# Shaping a minibinder against thioredoxin-dependent peroxiredoxin

Target, thioredoxin-dependent peroxiredoxin: MLKEGDTAPDFSTRDTDGNPVRLSDLRGQKVVLYFYPKDDTPGCTIEACAFRDAHSVYEERGIKVLGISLDDGSSHQAFTSKYNLPFTLLSDTDHSVSDAYGVYGEQTWGDKKFMGVARKTFLIDEDGRIKKVFDKVNVEAHADDVLAAF

Starting minibinder: KIKISKKNLIIARKLLKELIKLLRTGKPGGEKYLKIAYKLIEIVVEDNYPDESDEEATPKTDSIIKSGLVEKYAKLLVSNPEEAFNKFLNY

Predicted starting complex, target first:
């Protein structure tokens, strides 16, 4: 289980446009890595739109926002276009990054169980170390909660 | 049958009035609509499943809204909101 002070597991994935993104290439920059279950669902949309609405403050403070889900690039393109999301969405289609961060596992809906991604956020400092983990996310307030915690 | 806690009652009534206004003006699915609908349904789910974790309750809220139940039962929500909430929770 990742905790404050741990080195954030490195990864290399693709953004919405198919460009490679490697976490270790972001040294020197504050990074928000937020995991979410699925594009274009109500909670995930509120969360993404809150980050969008705060985007200028994040840029001003030099904080890079990375959203990550199991959705593929075409899904992320549709989600980005629909809500005009100005930040990076990463495709973890094989759930390898979600596994490394300990957020892939059994989820429950009523009597049904399925494998999926938990809504968790990791604040990663300029040295690539975890500054804070949000295990519980209030989707409406999350972008502000993250700013207050950095 | 539908429980709304004392602390949430004023907020839930306010959100319901706003939601009904948005449903009447024909623009369900916008961001304002989504935020109001999400918050109201979240309160209803939390007050009727108080022992559930966020990981259990959030998918219920998401599913109710994604399934279009608020729009489907818009007329019932106006005339009898308690019965509409019952429909949402039993989906």
């Amino acid at each position: 289980m990742l905790k404050e002070g741990d080195t954030a597991p490195d990864f290399s994935t693709r953004d919405t446009d198919g460009n490679p993104v490697r976490l270790s290439d972001l040294r020197g920059q504050k990074v928000v890595l937020y995991f979410y279950p699925k594009d274009d669902t109500p909670g995930c949309t509120i969360e993404a739109c809150a980050f969008r609405d705060a985007h200028s403050v994040y840029e001003e403070r030099g904080i890079k926002v990375l959203g990550i889900s199991l959705d593929d690039g075409s899904s992320h393109q549709a989600f980005t276009s629909k809500y005009n999301l100005p930040f990076t969405l990463l495709s973890d289609t094989d759930h390898s990054v979600s596994d490394a961060y300990g957020v892939y596992g059994e989820q429950t809906w009523g009597d049904k169980k399925f494998m999926g991604v938990a809504r968790k956020t990791f604040l990663i400092d300029e040295d690539g170390r975890i500054k804070k983990v949000f295990d519980k996310v209030n989707v409406e307030a999350h972008a502000d909660d993250v700013l207050a915690a950095f | 049958k539908i429980k709304i806690s004392k602390k949430n009652l004023i907020i839930a009534r306010k959100l319901l009035k706003e939601l009904i206004k948005l449903l009447r003006t024909g623009k369900p699915g916008g961001e304002k609509y989504l935020k109001i609908a999400y918050k109201l349904i979240e309160i209803v789910v939390e007050d009727n499943y108080p022992d559930e974790s966020d990981e259990e309750a959030t998918p219920k809220t998401d599913s109710i809204i994604k399934s279009g139940l608020v729009e489907k039962y818009a007329k019932l929500l106006v005339s009898n909101p308690e019965e509409a909430f019952n429909k949402f929770l039993n989906y």

All structures and outcomes here are computed predictions, and none has been tested in the lab.

## The rim near target Arg119 and Glu140

The first mutant, Thr58→Asp, changed a residue in the binder's helix 3 that only grazed target Arg119. Predicted binding was reduced, and the starting design remained the reference. The mutant could not be placed reliably, so a negative charge near an arginine was apparently no guarantee of a useful pairing.

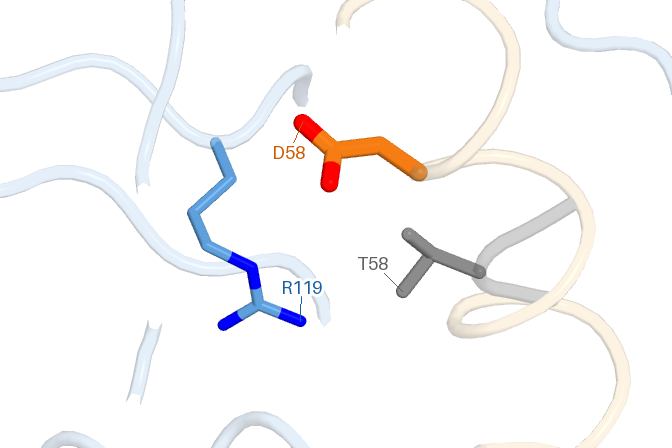
Thr58→Asp beside target Arg119, with the old side chain in gray, the new one in orange and the target in blue. Only one of the repeated predictions is pictured each time, with dashes for its possible hydrogen bonds; only those that persist from model to model count as bonds in the text.

Glu42→Lys reversed a charge on binder helix 2, where the glutamate had no consistent target contact. The modelled interface improved, making this the new reference. Lys42 merely brushed target Asn138 and Glu140, but binder Lys35 now lay against target Ile46 and formed a salt bridge with Asp53, despite sitting close to Arg52. A positive charge may better suit the surroundings of the acidic Glu140.

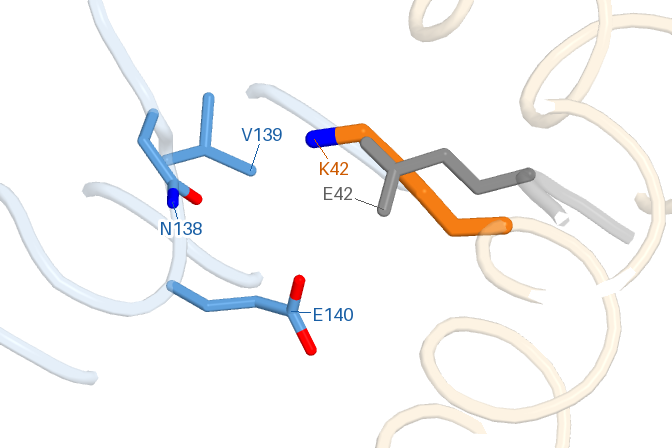
Glu42→Lys with target Asn138, Val139 and Glu140.

## Helix 3 against target Gly43 and Trp109

Asp62→Tyr replaced a binder residue that rested against target Pro42 and Trp109 and hydrogen-bonded to the Gly43 backbone. Predicted binding fell sharply. No dependable pose emerged, possibly because an aromatic ring is too large for this spot.

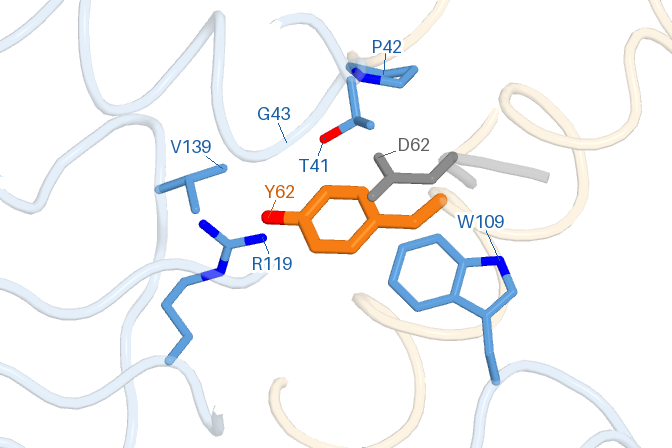
Asp62→Tyr among target Pro42, Gly43, Trp109 and Arg119.

Next door, Ser63→Leu altered a binder side chain in light contact with target Trp109 and Gly110. Predicted binding was essentially unchanged, and the reference kept its serine. Leucine only skimmed Trp109, probably burying too little surface to matter.

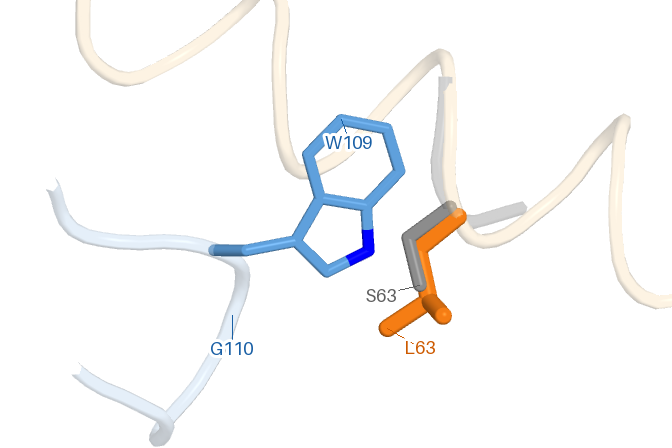
Ser63→Leu next to target Trp109 and Gly110.

Asp62→Pro returned to the binder aspartate that bonded to target Gly43. The modelled interface deteriorated badly, leaving the binder's position uncertain. Proline's side chain cannot accept a hydrogen bond, and it may also have distorted helix 3.

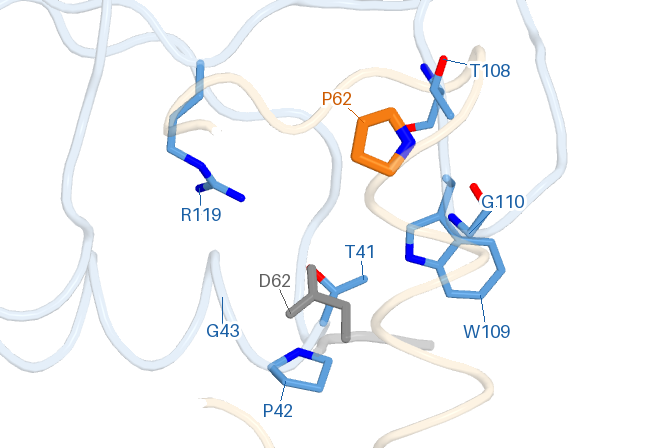
Asp62→Pro laid onto the reference pose, with target Pro42, Gly43 and Trp109.

## Helix 2 along the target helix

Tyr38→Phe removed the hydroxyl from a binder ring nestled among target Pro42, Gly43, Ile46, Val139 and Glu140. Predicted binding improved, and Phe38 joined Lys42 in the reference. The ring kept the same partners, while binder Pro59 eased off target Trp109. These contacts do not explain the gain, though a largely nonpolar site may prefer a ring with no hydroxyl to bury.

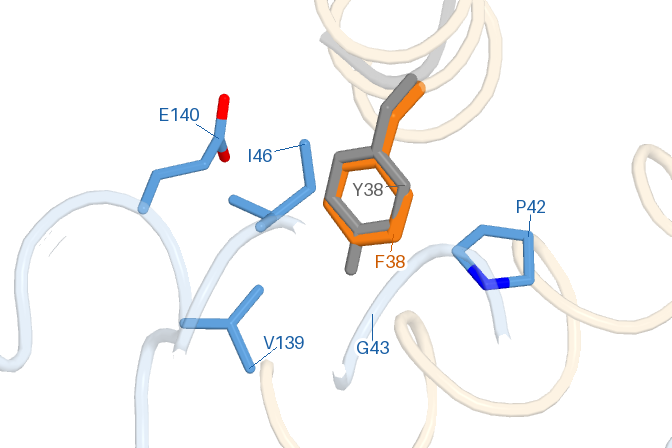
Tyr38→Phe amid target Pro42, Gly43, Ile46, Val139 and Glu140.

Glu31→Ile swapped out a binder glutamate that touched target Cys49 and formed a salt bridge with Arg52, close to the similarly charged Asp53. The modelled interface deteriorated. Isoleucine met target Thr45, Ile46 and Cys49, but that packing apparently did not repay the lost salt bridge.

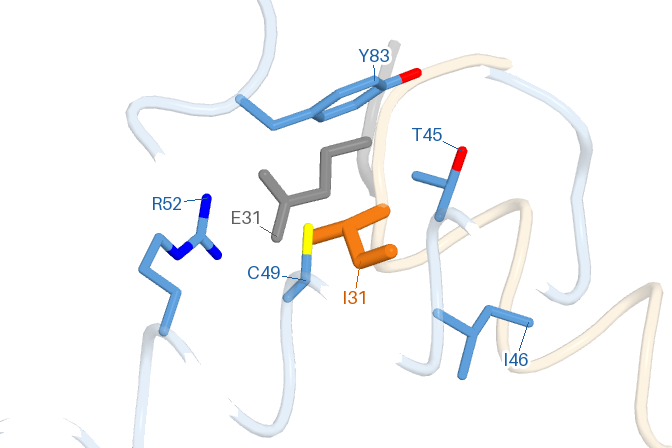
Glu31→Ile facing target Thr45, Ile46, Cys49 and Arg52.

## Around target Pro42 and Gly43

Thr58→Ser trimmed a methyl group from a binder residue lying just within reach of target Gly43 and Arg119. Predicted binding was reduced. Serine held no lasting contact, and binder Lys35 left target Ile46, although binder Pro59 returned to target Trp109. Threonine's branched shape may help seat the helix.

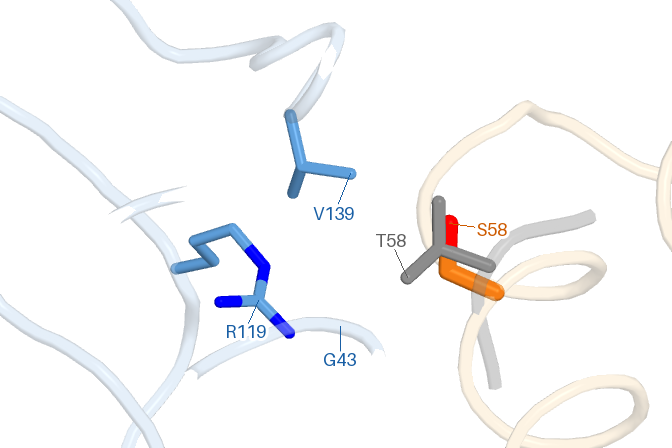
Thr58→Ser near target Gly43, Arg119 and Val139.

Leu34→Phe enlarged a binder side chain that leaned on target Pro42 and Thr45. This weakened predicted binding. The ring reached target Thr41 as well, but binder Lys35 lost its hold on target Ile46 and Asp53, suggesting that the added bulk nudged helix 2.

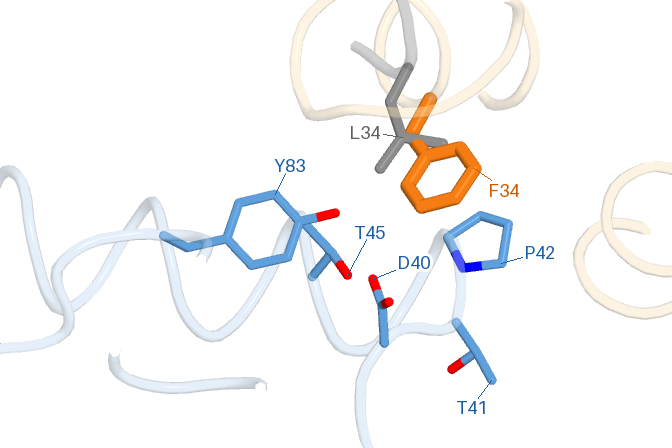
Leu34→Phe against target Thr41, Pro42 and Thr45.

With Asp62→Thr, a small neutral residue took over the binder position touching target Pro42, Gly43 and Trp109. The modelled interface deteriorated, though less than with tyrosine or proline. Threonine kept Pro42 and the Gly43 hydrogen bond but lost Trp109, while binder Pro59 and Lys66 picked up Trp109 and Pro42, respectively. Aspartate's charge probably suits the start of a target helix, where backbone NH groups lie exposed.

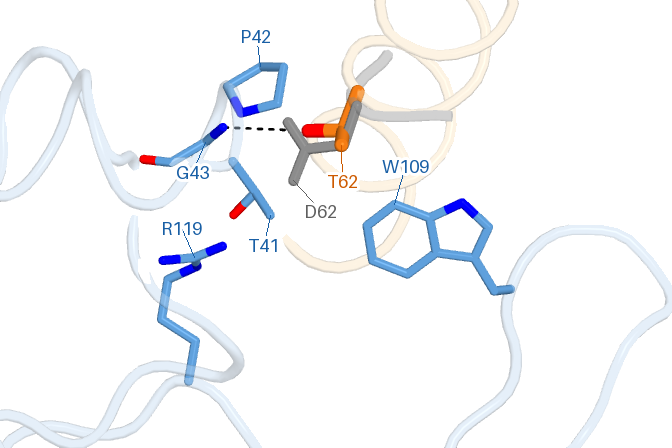
Asp62→Thr with target Pro42, Gly43 and Trp109.

Leu34→Asn put a polar amide where the binder's leucine had covered target Pro42 and Thr45. The loss in predicted binding was large, and no trustworthy pose was found. Since the two side chains have similar shapes, leucine's hydrophobicity was likely what counted.

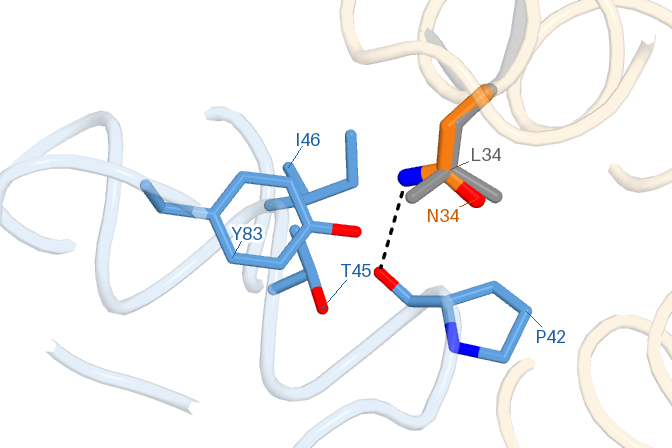
Leu34→Asn beside target Pro42, Thr45, Ile46 and Tyr83.

Asp62→Glu kept the charge but lengthened the binder side chain bonded to target Gly43. Predicted binding was greatly reduced. Glutamate lost target Trp109, yet retained Pro42 and the hydrogen bond and added a salt bridge to Arg119, while binder Pro59 met Trp109. The contacts alone do not account for the drop; perhaps the extra length strained the fit.

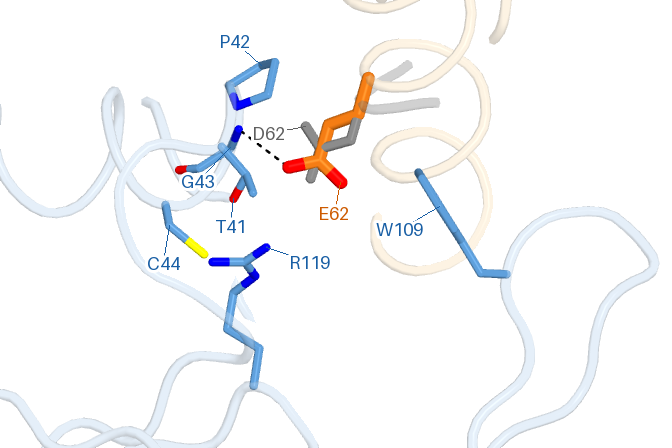
Asp62→Glu among target Pro42, Gly43, Trp109 and Arg119.

## The target loops bearing Trp109 and Arg119

Glu55→Lys flipped the charge of a binder residue at the fringe of target Arg119, Asp135 and Lys136. The modelled interface deteriorated severely, with no well-defined placement of the binder. Repulsion from Arg119 and Lys136 is a plausible cause.

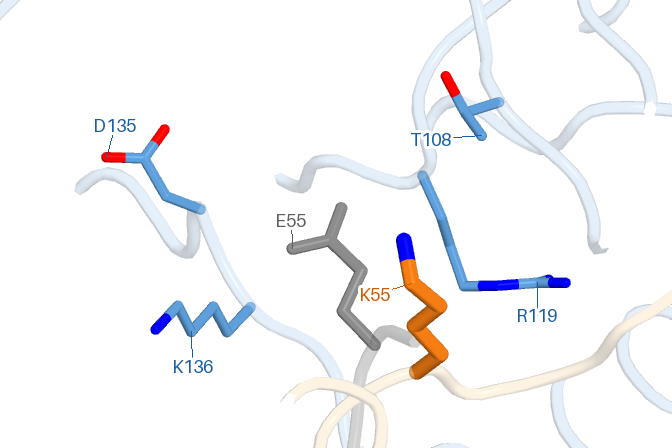
Glu55→Lys near target Arg119, Asp135 and Lys136.

Pro59→Gln replaced a proline in binder helix 3 that made glancing contact with target Thr108 and Gly110. Predicted binding improved greatly, and this mutant became the reference. Gln59 both packed against and hydrogen-bonded to target Trp109, which binder Asp62 no longer touched. Binder Glu55 gained a salt bridge with target Arg119, and binder Lys66 settled onto target Pro42. Glutamine probably supplied a better partner for the tryptophan, and may also have allowed a more regular helix.

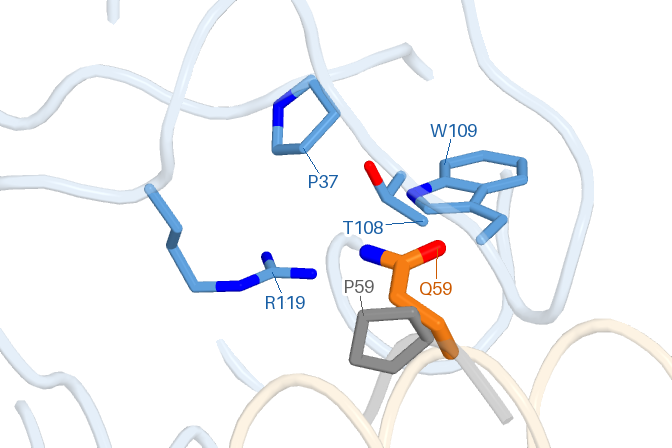
Pro59→Gln with target Pro37, Thr108, Trp109 and Arg119.

## Both helices across the target face

Leu34→Asp brought a charge to the binder's contact with target Pro42 and Thr45. Predicted binding dropped steeply. Aspartate only grazed target Ile46 and Tyr83, binder Lys35 came off Ile46, and binder Gln59 lost its hydrogen bond. As with asparagine, a polar group seemed costly to bury here.

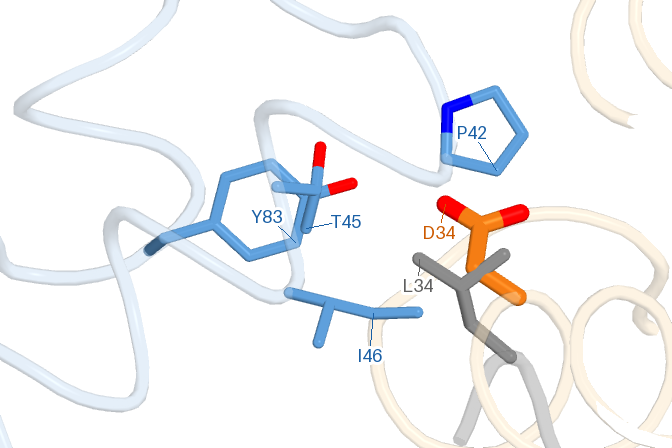
Leu34→Asp beside target Pro42, Thr45, Ile46 and Tyr83.

Thr58→His set a ring where the binder's threonine had lightly touched target Gly43 and Arg119. The modelled interface deteriorated markedly. Histidine brushed target Arg119, Val137 and Val139, and binder Ser63 reached target Trp109. However, binder Phe38 and Glu55 lost packing with target Glu140 and Arg119, respectively, and the Gln59 hydrogen bond disappeared. Together with the aspartate and serine results, this suggests a space closely matched to threonine.

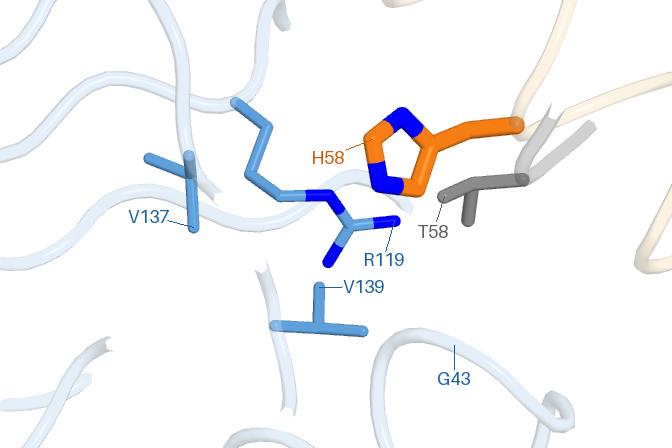
Thr58→His near target Gly43, Arg119, Val137 and Val139.

Glu31→Ile was tried again, now alongside Gln59, with the binder glutamate still touching target Cys49 and paired with Arg52. Once more, predicted binding was reduced. Isoleucine contacted only Cys49, while the binder lost its Gln59 hydrogen bond and the packing of Lys35 and Lys66. The salt bridge appeared to matter in both backgrounds.

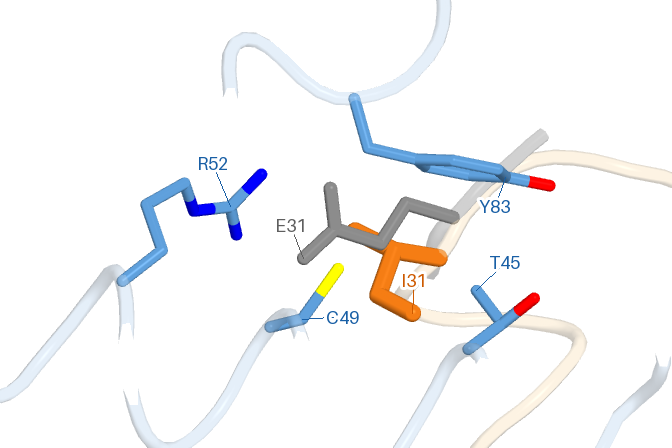
Glu31→Ile facing target Thr45, Cys49, Arg52 and Tyr83.

Phe38→Ile exchanged the binder ring spanning target Pro42, Gly43, Ile46, Val139 and Glu140 for a smaller, branched side chain. A large fall in predicted binding followed. Isoleucine retained only Pro42 and Ile46, apparently lacking the reach to bridge from the target helix to the Val139 loop.

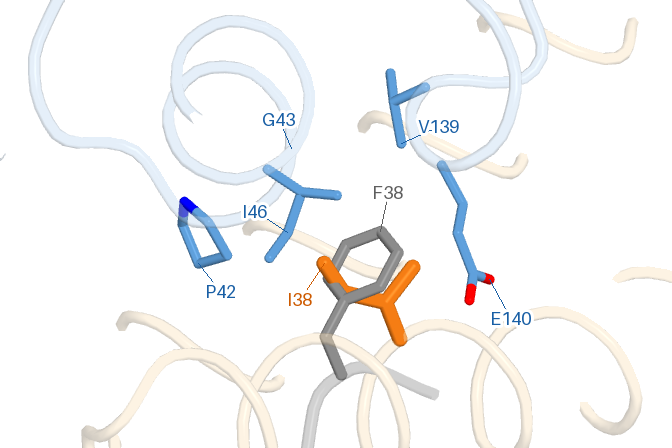
Phe38→Ile amid target Pro42, Gly43, Ile46, Val139 and Glu140.

## The interface as a whole

The best design carried Glu42→Lys/Tyr38→Phe/Pro59→Gln, and its predicted binding was much improved over the start, with a confidently modelled interface.

Its sequence: KIKISKKNLIIARKLLKELIKLLRTGKPGGEKYLKIAFKLIKIVVEDNYPDESDEEATQKTDSIIKSGLVEKYAKLLVSNPEEAFNKFLNY

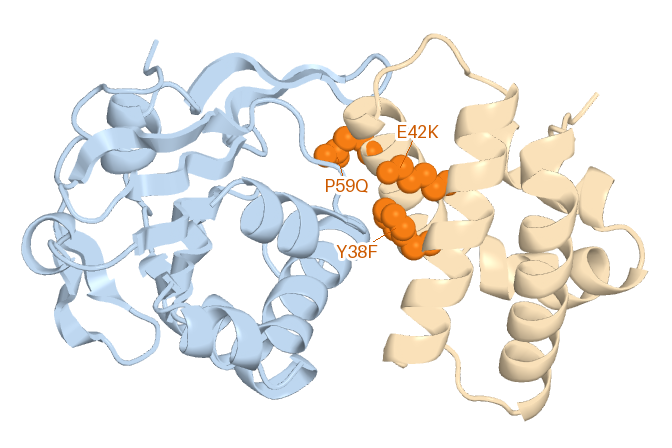
The final complex, with the target in pale blue, the binder in pale orange and the side chains that differ from the start as orange spheres.

The predictions favor a binder that covers the target's Pro42, Thr45 and Ile46 with well-fitted nonpolar side chains. On helix 2, that means leucine at 34 and phenylalanine at 38, the latter reaching across to target Val139. Complementary charges surround them: binder Glu31 for target Arg52, binder Lys35 for target Asp53, and binder Lys42 near target Glu140.

On helix 3, they favor a short aspartate at 62 for the target's Gly43 backbone, glutamine at 59 for Trp109, glutamate at 55 for Arg119, and threonine at 58. Binder Ile65 and Lys66 complete the cover over target Pro42, although neither was varied.

The changes to avoid, by these predictions, are polar or bulkier residues at binder position 34, loss of the ring at 38, a positive charge at 55, and trading the salt bridge at 31 for hydrophobic packing. At 58 and 62, even conservative replacements reduced predicted binding.